# A nanobody against the Demosthenesvirus tail assembly chaperone

Target, the Demosthenesvirus tail assembly chaperone (possibly one domain of it): MPAKDPSRDGLLAKYFVSRIDGKPMGWCFVLEESDPATPSALHAYATAVKDTHPELARDLFIASMKLRTKNVEQAKETSDNDNRV

Starting nanobody, numbered sequentially along the chain: QVQLQESGGGLVQAGGSLRLSCAASGSTDRLLATDWDRQAPGKQRELVATIFSDGITIYADSVKGRFTISRDNAKNTVYLQMNSLKPEDTAVYYCNAYYLDPGGNVNSYWGQGTQVTVSS

Backbone model:
Amino acid sequence: MPAKDPSRDGLLAKYFVSRIDGKPMGWCFVLEESDPATPSALHAYATAVKDTHPELARDLFIASMKLRTKNVEQAKETSDNDNRV
Amino acid sequence: QVQLQESGGGLVQAGGSLRLSCAASGSTDRLLATDWDRQAPGKQRELVATIFSDGITIYADSVKGRFTISRDNAKNTVYLQMNSLKPEDTAVYYCNAYYLDPGGNVNSYWGQGTQVTVSS
């Protein structure tokens, strides 16, 4: 298979991922806290599953709100530092 | 320290209604969500409903269409309106609230619980 090219490909292999129960896994995508898009992704997934998996939805909504607040605080700190003379 | 006080529990016949209240005091941290959970004797605690600070609500399948969670921000109080009660709704009902502290941690606080007993 051709090697992935970071200058062209959007999906890059960054992680080794396996299931704890050892079952075969299909395609997956890893979201990290450091990604500013993660809160929105968690919110959307929580919304999609709130009627079928209410406990998961609750945990993901809370995680989304926590991460969204952390991202705003970090952006404010960076902007303040950038404005120092 | 956050204090949560549940009220509104009691004995009711099947088909009846109750409204539970969870009054919060003692925190200036940002409220993220409030749960109602319940635990019947010999069973695991289960989620009943959640209301988020933005107004999103979540319900367990067993209570959808019968229970409504709501919040009065002026009173710092979350309500659980329970209609069409069944004997299987008999449990101790707990409120649990999640707050975001200034350090970015999510902390949860529990009330003491209020007994709901539904007789047939």

All structures and outcomes here are computed predictions, untested by experiment.

## The CDRs along the target's helical face

Trial 1 combines L32R, I56F and L100N, replacing binder residues that pack against target Met65, Phe61 and Thr69, respectively. With these edits, predicted binding weakens, and the starting design remains the current lead. No reliable pose emerges. Making Leu32 and Leu100 polar may cost hydrophobic packing, but the effects cannot be separated.

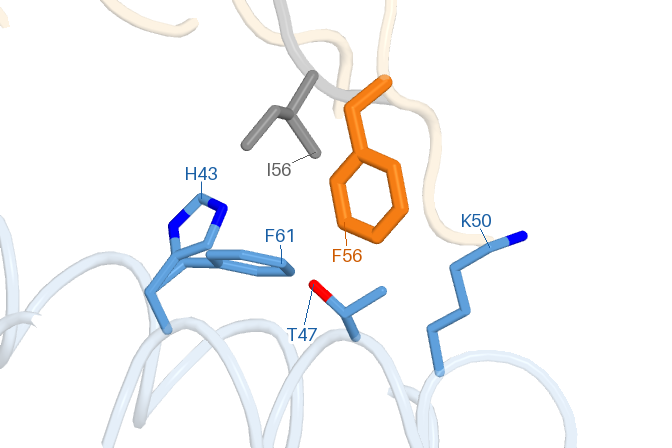
I56F near target His43, Thr47, Lys50 and Phe61, with the old side chain gray, the new one orange and target residues blue. Each close-up shows one of several predicted models, with close polar atoms joined by dashes; the text goes by what most predictions agree on, which may be fewer bonds.

Trial 2 makes Y59R, Y98F and G104A. Binder Tyr98 rests on target Ile62, while Tyr59 and Gly104 only graze target Pro54 and Lys66. The combination likely disfavors complex formation and is dropped. The binder cannot be placed confidently, leaving the cause unclear.

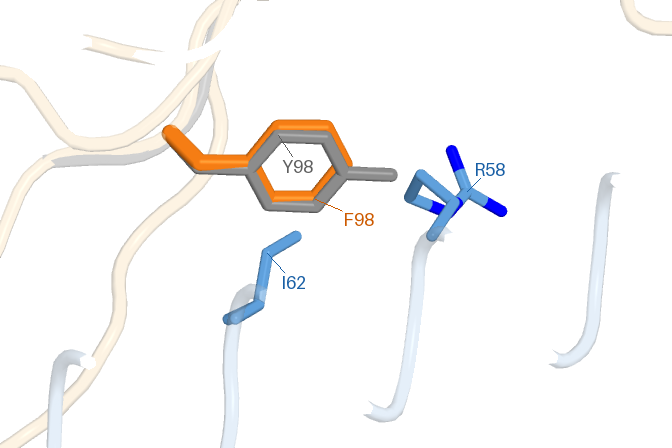
Y98F beside target Arg58 and Ile62.

Trial 3 brings D35Y, L100H and V106G. Binder Asp35 forms a salt bridge with target Arg58, Leu100 contacts target Thr69, and Val106 lies against target Ile62 and Lys66. Carrying these edits, the binder is predicted to interact more weakly than the current lead, which stays. Its pose is uncertain; losing both a charge pair and nonpolar packing is a plausible cause.

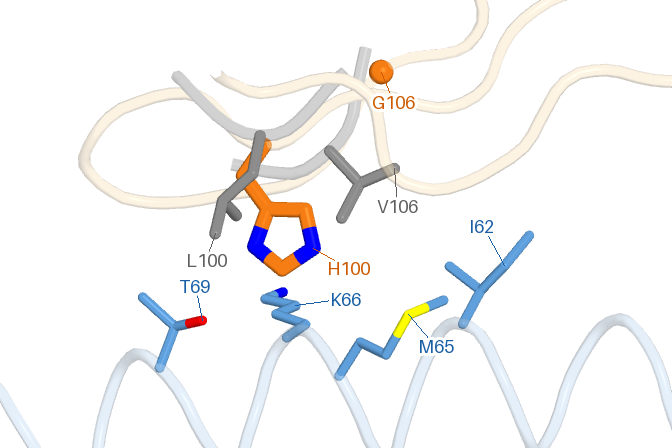
L100H and V106G laid onto the earlier pose, near target Ile62, Met65, Lys66 and Thr69.

Trial 4 tests T28I, at a CDR1 position with no steady target contact. Predicted binding holds steady, and the edit is not kept. Ile28 makes no lasting contact either, which probably explains the indifference. Elsewhere, binder Leu100 gains packing on target Lys66, and binder Lys64 loses its hydrogen bond to the backbone of target Asp51.

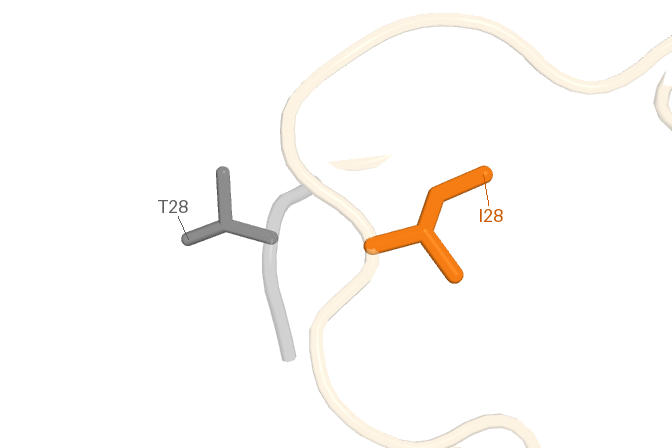
T28I, with no target residue close enough to draw.

## Around target Arg58, Phe61 and Met65

Trial 5 combines F52L, N105D and V106I. Binder Phe52 packs against target Arg58, Phe61 and Met65, Val106 against target Ile62 and Lys66, and Asn105 has no steady partner. Together the edits likely favor complex formation by a wide margin, and all enter the current lead.

Leu52 keeps Phe61 and Met65 but leaves Arg58, which gains a hydrogen bond from binder Tyr98. Ile106 packs on Lys66, and Asp105 has no steady contact. The smaller leucine may let Arg58 settle against Tyr98, though no single edit can be credited.

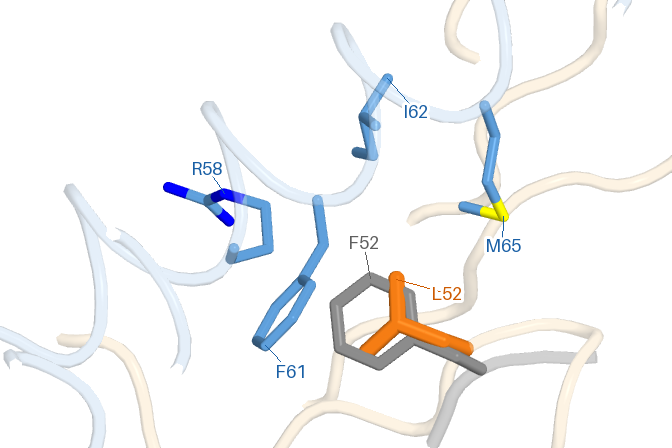
F52L among target Arg58, Phe61, Ile62 and Met65.

Trial 6 makes S53F, where the binder's serine just brushes target Met65. The modelled interaction is far weaker than that of the current lead, so Ser53 stays. Phe53 does pack on Met65, so the contacts do not explain the loss; the ring may strain CDR2.

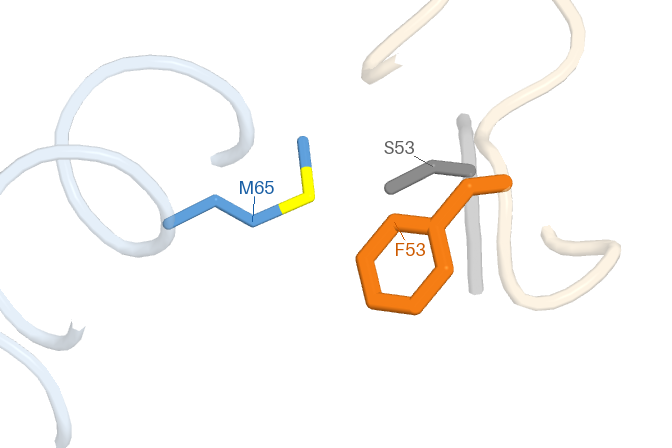
S53F beside target Met65.

Trial 7 tests T50E, replacing a binder threonine that lies against target Arg58. With T50E, predicted binding weakens sharply, and the edit is dropped. No dependable pose is found. Although glutamate could in principle pair with arginine, it may crowd this spot or bury a charge near binder Asp35, already Arg58's partner.

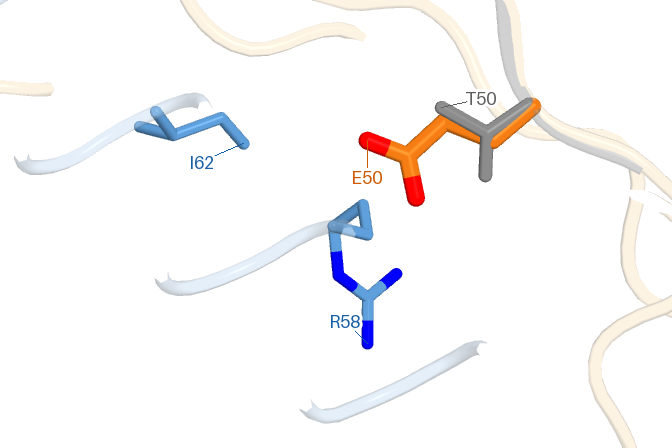
T50E laid onto the earlier pose, near target Arg58 and Ile62.

Trial 8 brings L32A, Y98A and I106W. Binder Leu32 contacts target Met65, Tyr98 hydrogen-bonds to target Arg58 and packs on it and Ile62, and Ile106 meets target Lys66. The set likely disfavors complex formation strongly and is discarded. The pose is unresolved. The alanines may leave gaps while tryptophan adds excess bulk.

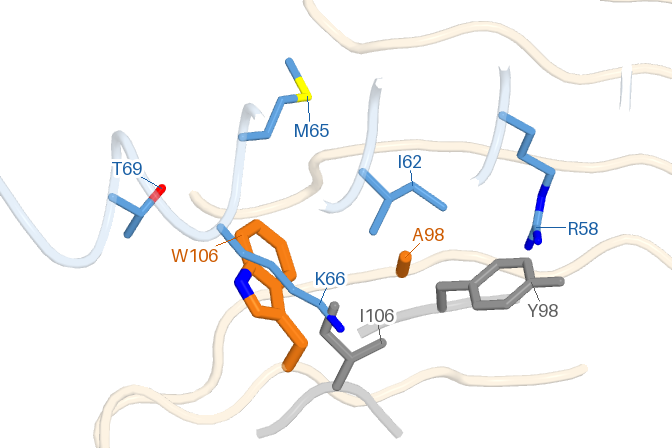
I106W and Y98A near target Arg58, Ile62, Met65, Lys66 and Thr69.

Trial 9 makes L32I, Y59M and Y98F. Binder Leu32 sits on target Met65, Tyr59 grazes target Pro54, and Tyr98 engages target Arg58 and Ile62. This variant is expected to interact more weakly than the current lead and is not kept.

Ile32 reaches both Ile62 and Met65, and Met59 still only grazes Pro54. Binder Asp54 gains contact with Met65, while binder Leu47 loses Pro54. Phe98 keeps Ile62 but, lacking the hydroxyl, loses Arg58. That is a plausible cause, although Y98F is never tested alone.

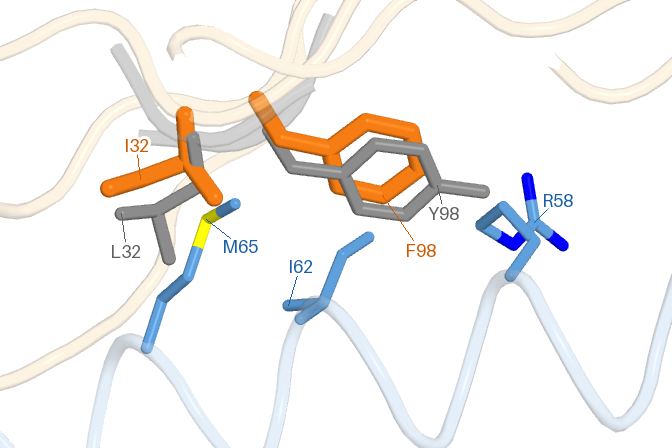
Y98F and L32I near target Arg58, Ile62 and Met65.

Trial 10 tests D35E, lengthening the binder acid that packs against target Arg58 and forms a salt bridge with it. Predicted binding is about unchanged, and Asp35 stays. Glu35 loses the packing but keeps the bridge, suggesting that charge matters more here than exact length.

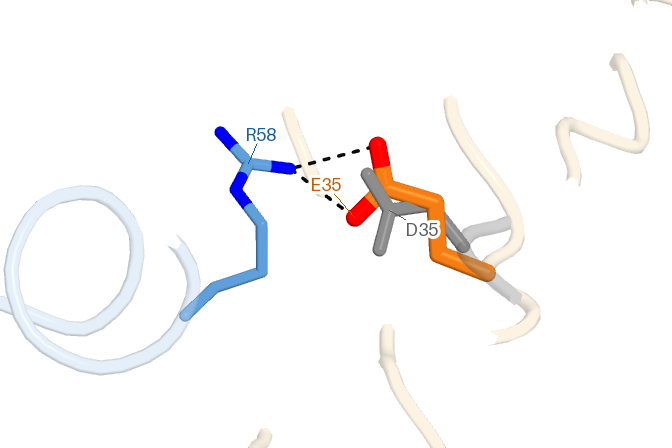
D35E beside target Arg58.

## CDR3 near target Lys66, and the flanking loops

Trial 11 combines A33W, Y59V and G104W. Binder Ala33 packs on target Ile62, Tyr59 lightly touches target Pro54, and the Gly104 backbone hydrogen-bonds to target Lys66. These edits likely disfavor complex formation heavily, and none is kept. No convincing pose results. Tryptophan may not fit where alanine meets Ile62, but the other edits could also contribute.

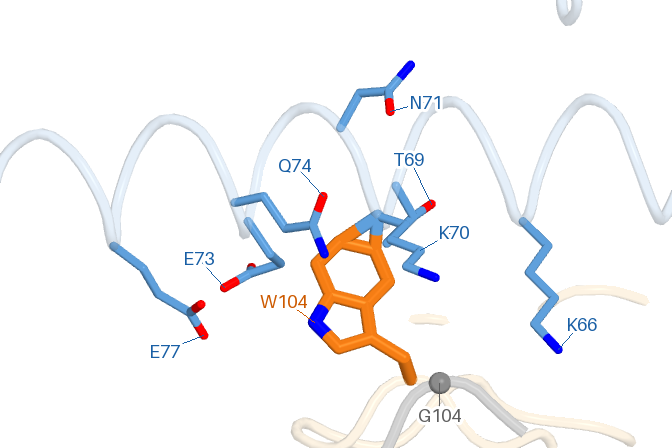
G104W near target Lys66, Thr69, Lys70, Glu73 and Gln74.

Trial 12 makes I106P, at the binder residue resting on target Lys66. Carrying I106P, the binder is predicted to interact far more weakly than the current lead, so Ile106 stays. Its placement becomes uncertain. Proline restricts the backbone and removes an amide hydrogen, which may distort CDR3.

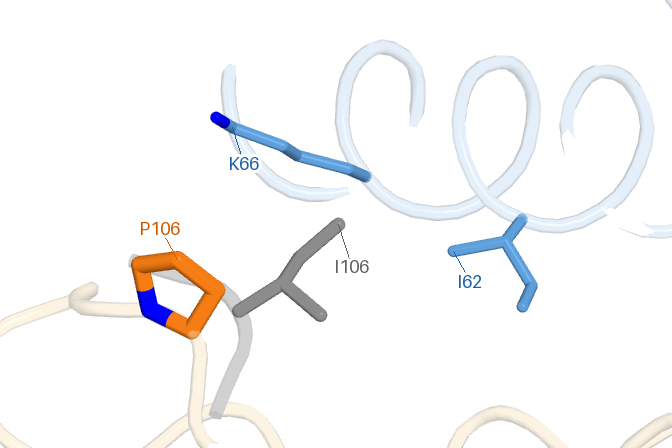
I106P laid onto the earlier pose, near target Ile62 and Lys66.

Trial 13 tests S53G, removing the binder side chain that skims target Met65. With S53G, predicted binding weakens, and the edit is dropped. Gly53 skims Met65 too, so contacts offer no explanation. Since phenylalanine also fares poorly, serine may help hold the shape of CDR2.

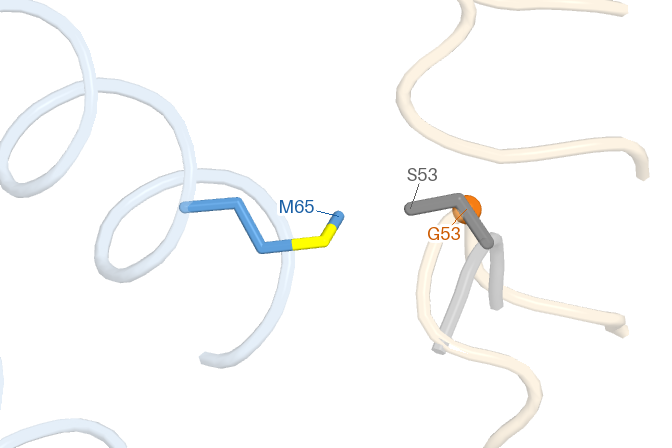
S53G beside target Met65.

Trial 14 tries I106W alone, again replacing the binder isoleucine on target Lys66. The edit likely disfavors complex formation strongly and is not kept. Trp106 still packs on Lys66, so keeping the contact is not enough. Taken with the proline result, this suggests a need for a medium-sized aliphatic side chain on an undistorted backbone.

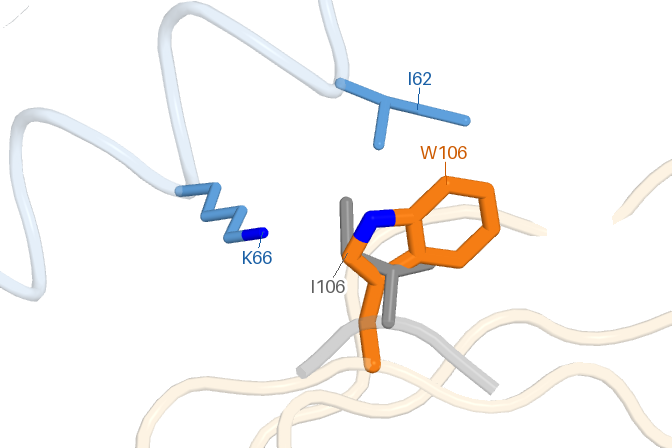
I106W near target Ile62 and Lys66.

Trial 15 makes I58T. Binder Ile58 nestles among target Pro54, Ala57, Arg58 and Phe61. The variant's computed interaction is far weaker than that of the current lead, and Ile58 stays. No trustworthy pose remains. Threonine keeps the branching but is smaller and polar, so it probably fills this largely nonpolar patch poorly.

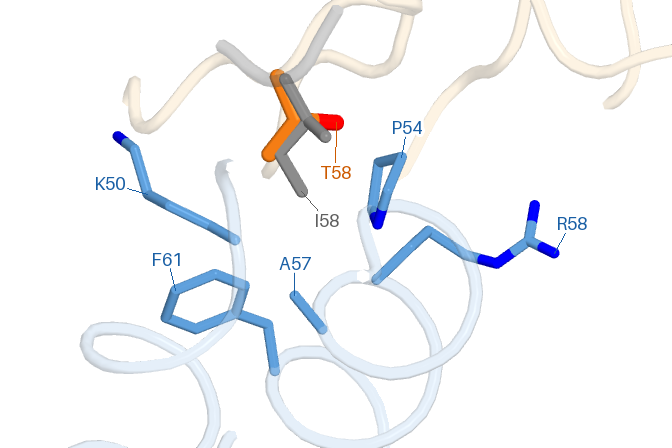
I58T among target Lys50, Pro54, Ala57, Arg58 and Phe61.

Trial 16 brings L32F, D54V and Y59R. Binder Leu32 packs on target Met65, while Asp54 and Tyr59 make only glancing contact with target His43 and Pro54. With these edits, predicted binding falls steeply, and all are dropped. Without a settled pose, the cause cannot be assigned.

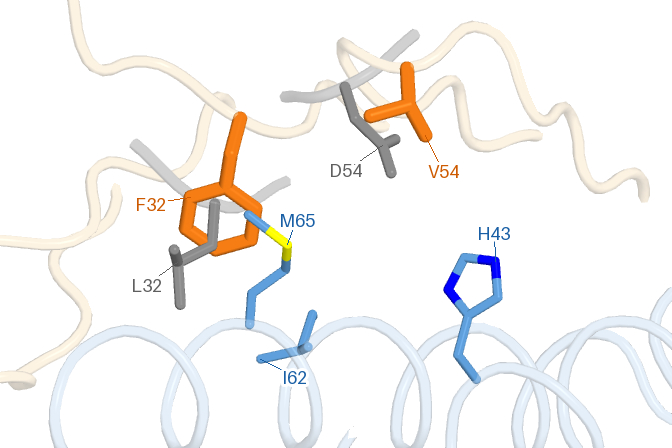
L32F and D54V near target His43, Ile62 and Met65.

Trial 17 tests G104Y, where the binder's glycine hydrogen-bonds to target Lys66 through its backbone. G104Y likely favors complex formation and joins the current lead. Tyr104 keeps that bond, packs against target Lys70 and Glu73, and hydrogen-bonds to Glu73. The ring probably helps by covering the nonpolar stems of these long side chains. The earlier alanine and tryptophan at this position came with other edits, so their own effects are unknown.

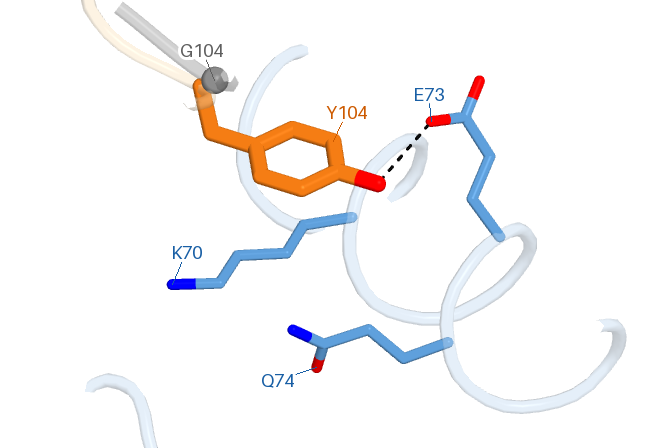
G104Y near target Lys70, Glu73 and Gln74.

Trial 18 makes Y104F, removing the hydroxyl from the binder ring that lies on target Lys70 and Glu73 and hydrogen-bonds to the latter. The predicted interaction roughly matches that of the current lead, so Tyr104 stays. Phe104 loses the Glu73 hydrogen bond but keeps the backbone bond and packing, and also reaches target Thr69. The ring therefore appears to matter more than the hydroxyl.

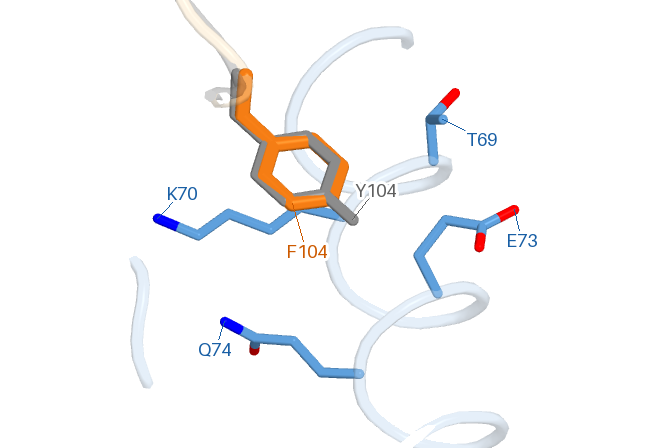
Y104F near target Thr69, Lys70, Glu73 and Gln74.

## The whole interface

The best design overall comes from trial 17 and carries F52L, G104Y, N105D and V106I. It is predicted to bind far better than the start, with moderate confidence in the modelled interface.

Final sequence: QVQLQESGGGLVQAGGSLRLSCAASGSTDRLLATDWDRQAPGKQRELVATILSDGITIYADSVKGRFTISRDNAKNTVYLQMNSLKPEDTAVYYCNAYYLDPGYDINSYWGQGTQVTVSS

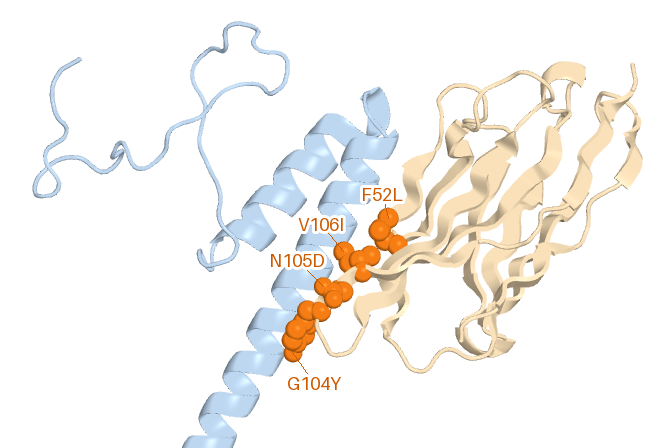
The final complex, with the target pale blue, the binder pale orange and side chains that differ from the start as orange spheres.

## What the target wants from a binder

The predictions favor compact nonpolar side chains on the target's helical face: binder Ile58 among Pro54, Ala57 and Phe61, Leu52 against Phe61 and Met65, and Ile106 against Ile62 and Lys66. Binder Leu32, Ala33, Ile56 and Leu100 extend this packing, though they are only changed in combinations.

Around target Arg58, the models favor either acid at binder position 35, threonine at 50 and probably tyrosine at 98. Near target Lys70 and Glu73, they favor tyrosine or phenylalanine at binder position 104. In the final model, binder Arg30 and Lys64 also form salt bridges with target Glu73 and Asp51.

The predictions argue against glutamate at binder position 50, phenylalanine or glycine at 53, threonine at 58, and proline or tryptophan at 106. Added bulk is favored at 104, where there appears to be room, but a larger side chain touching the target is not in itself a gain.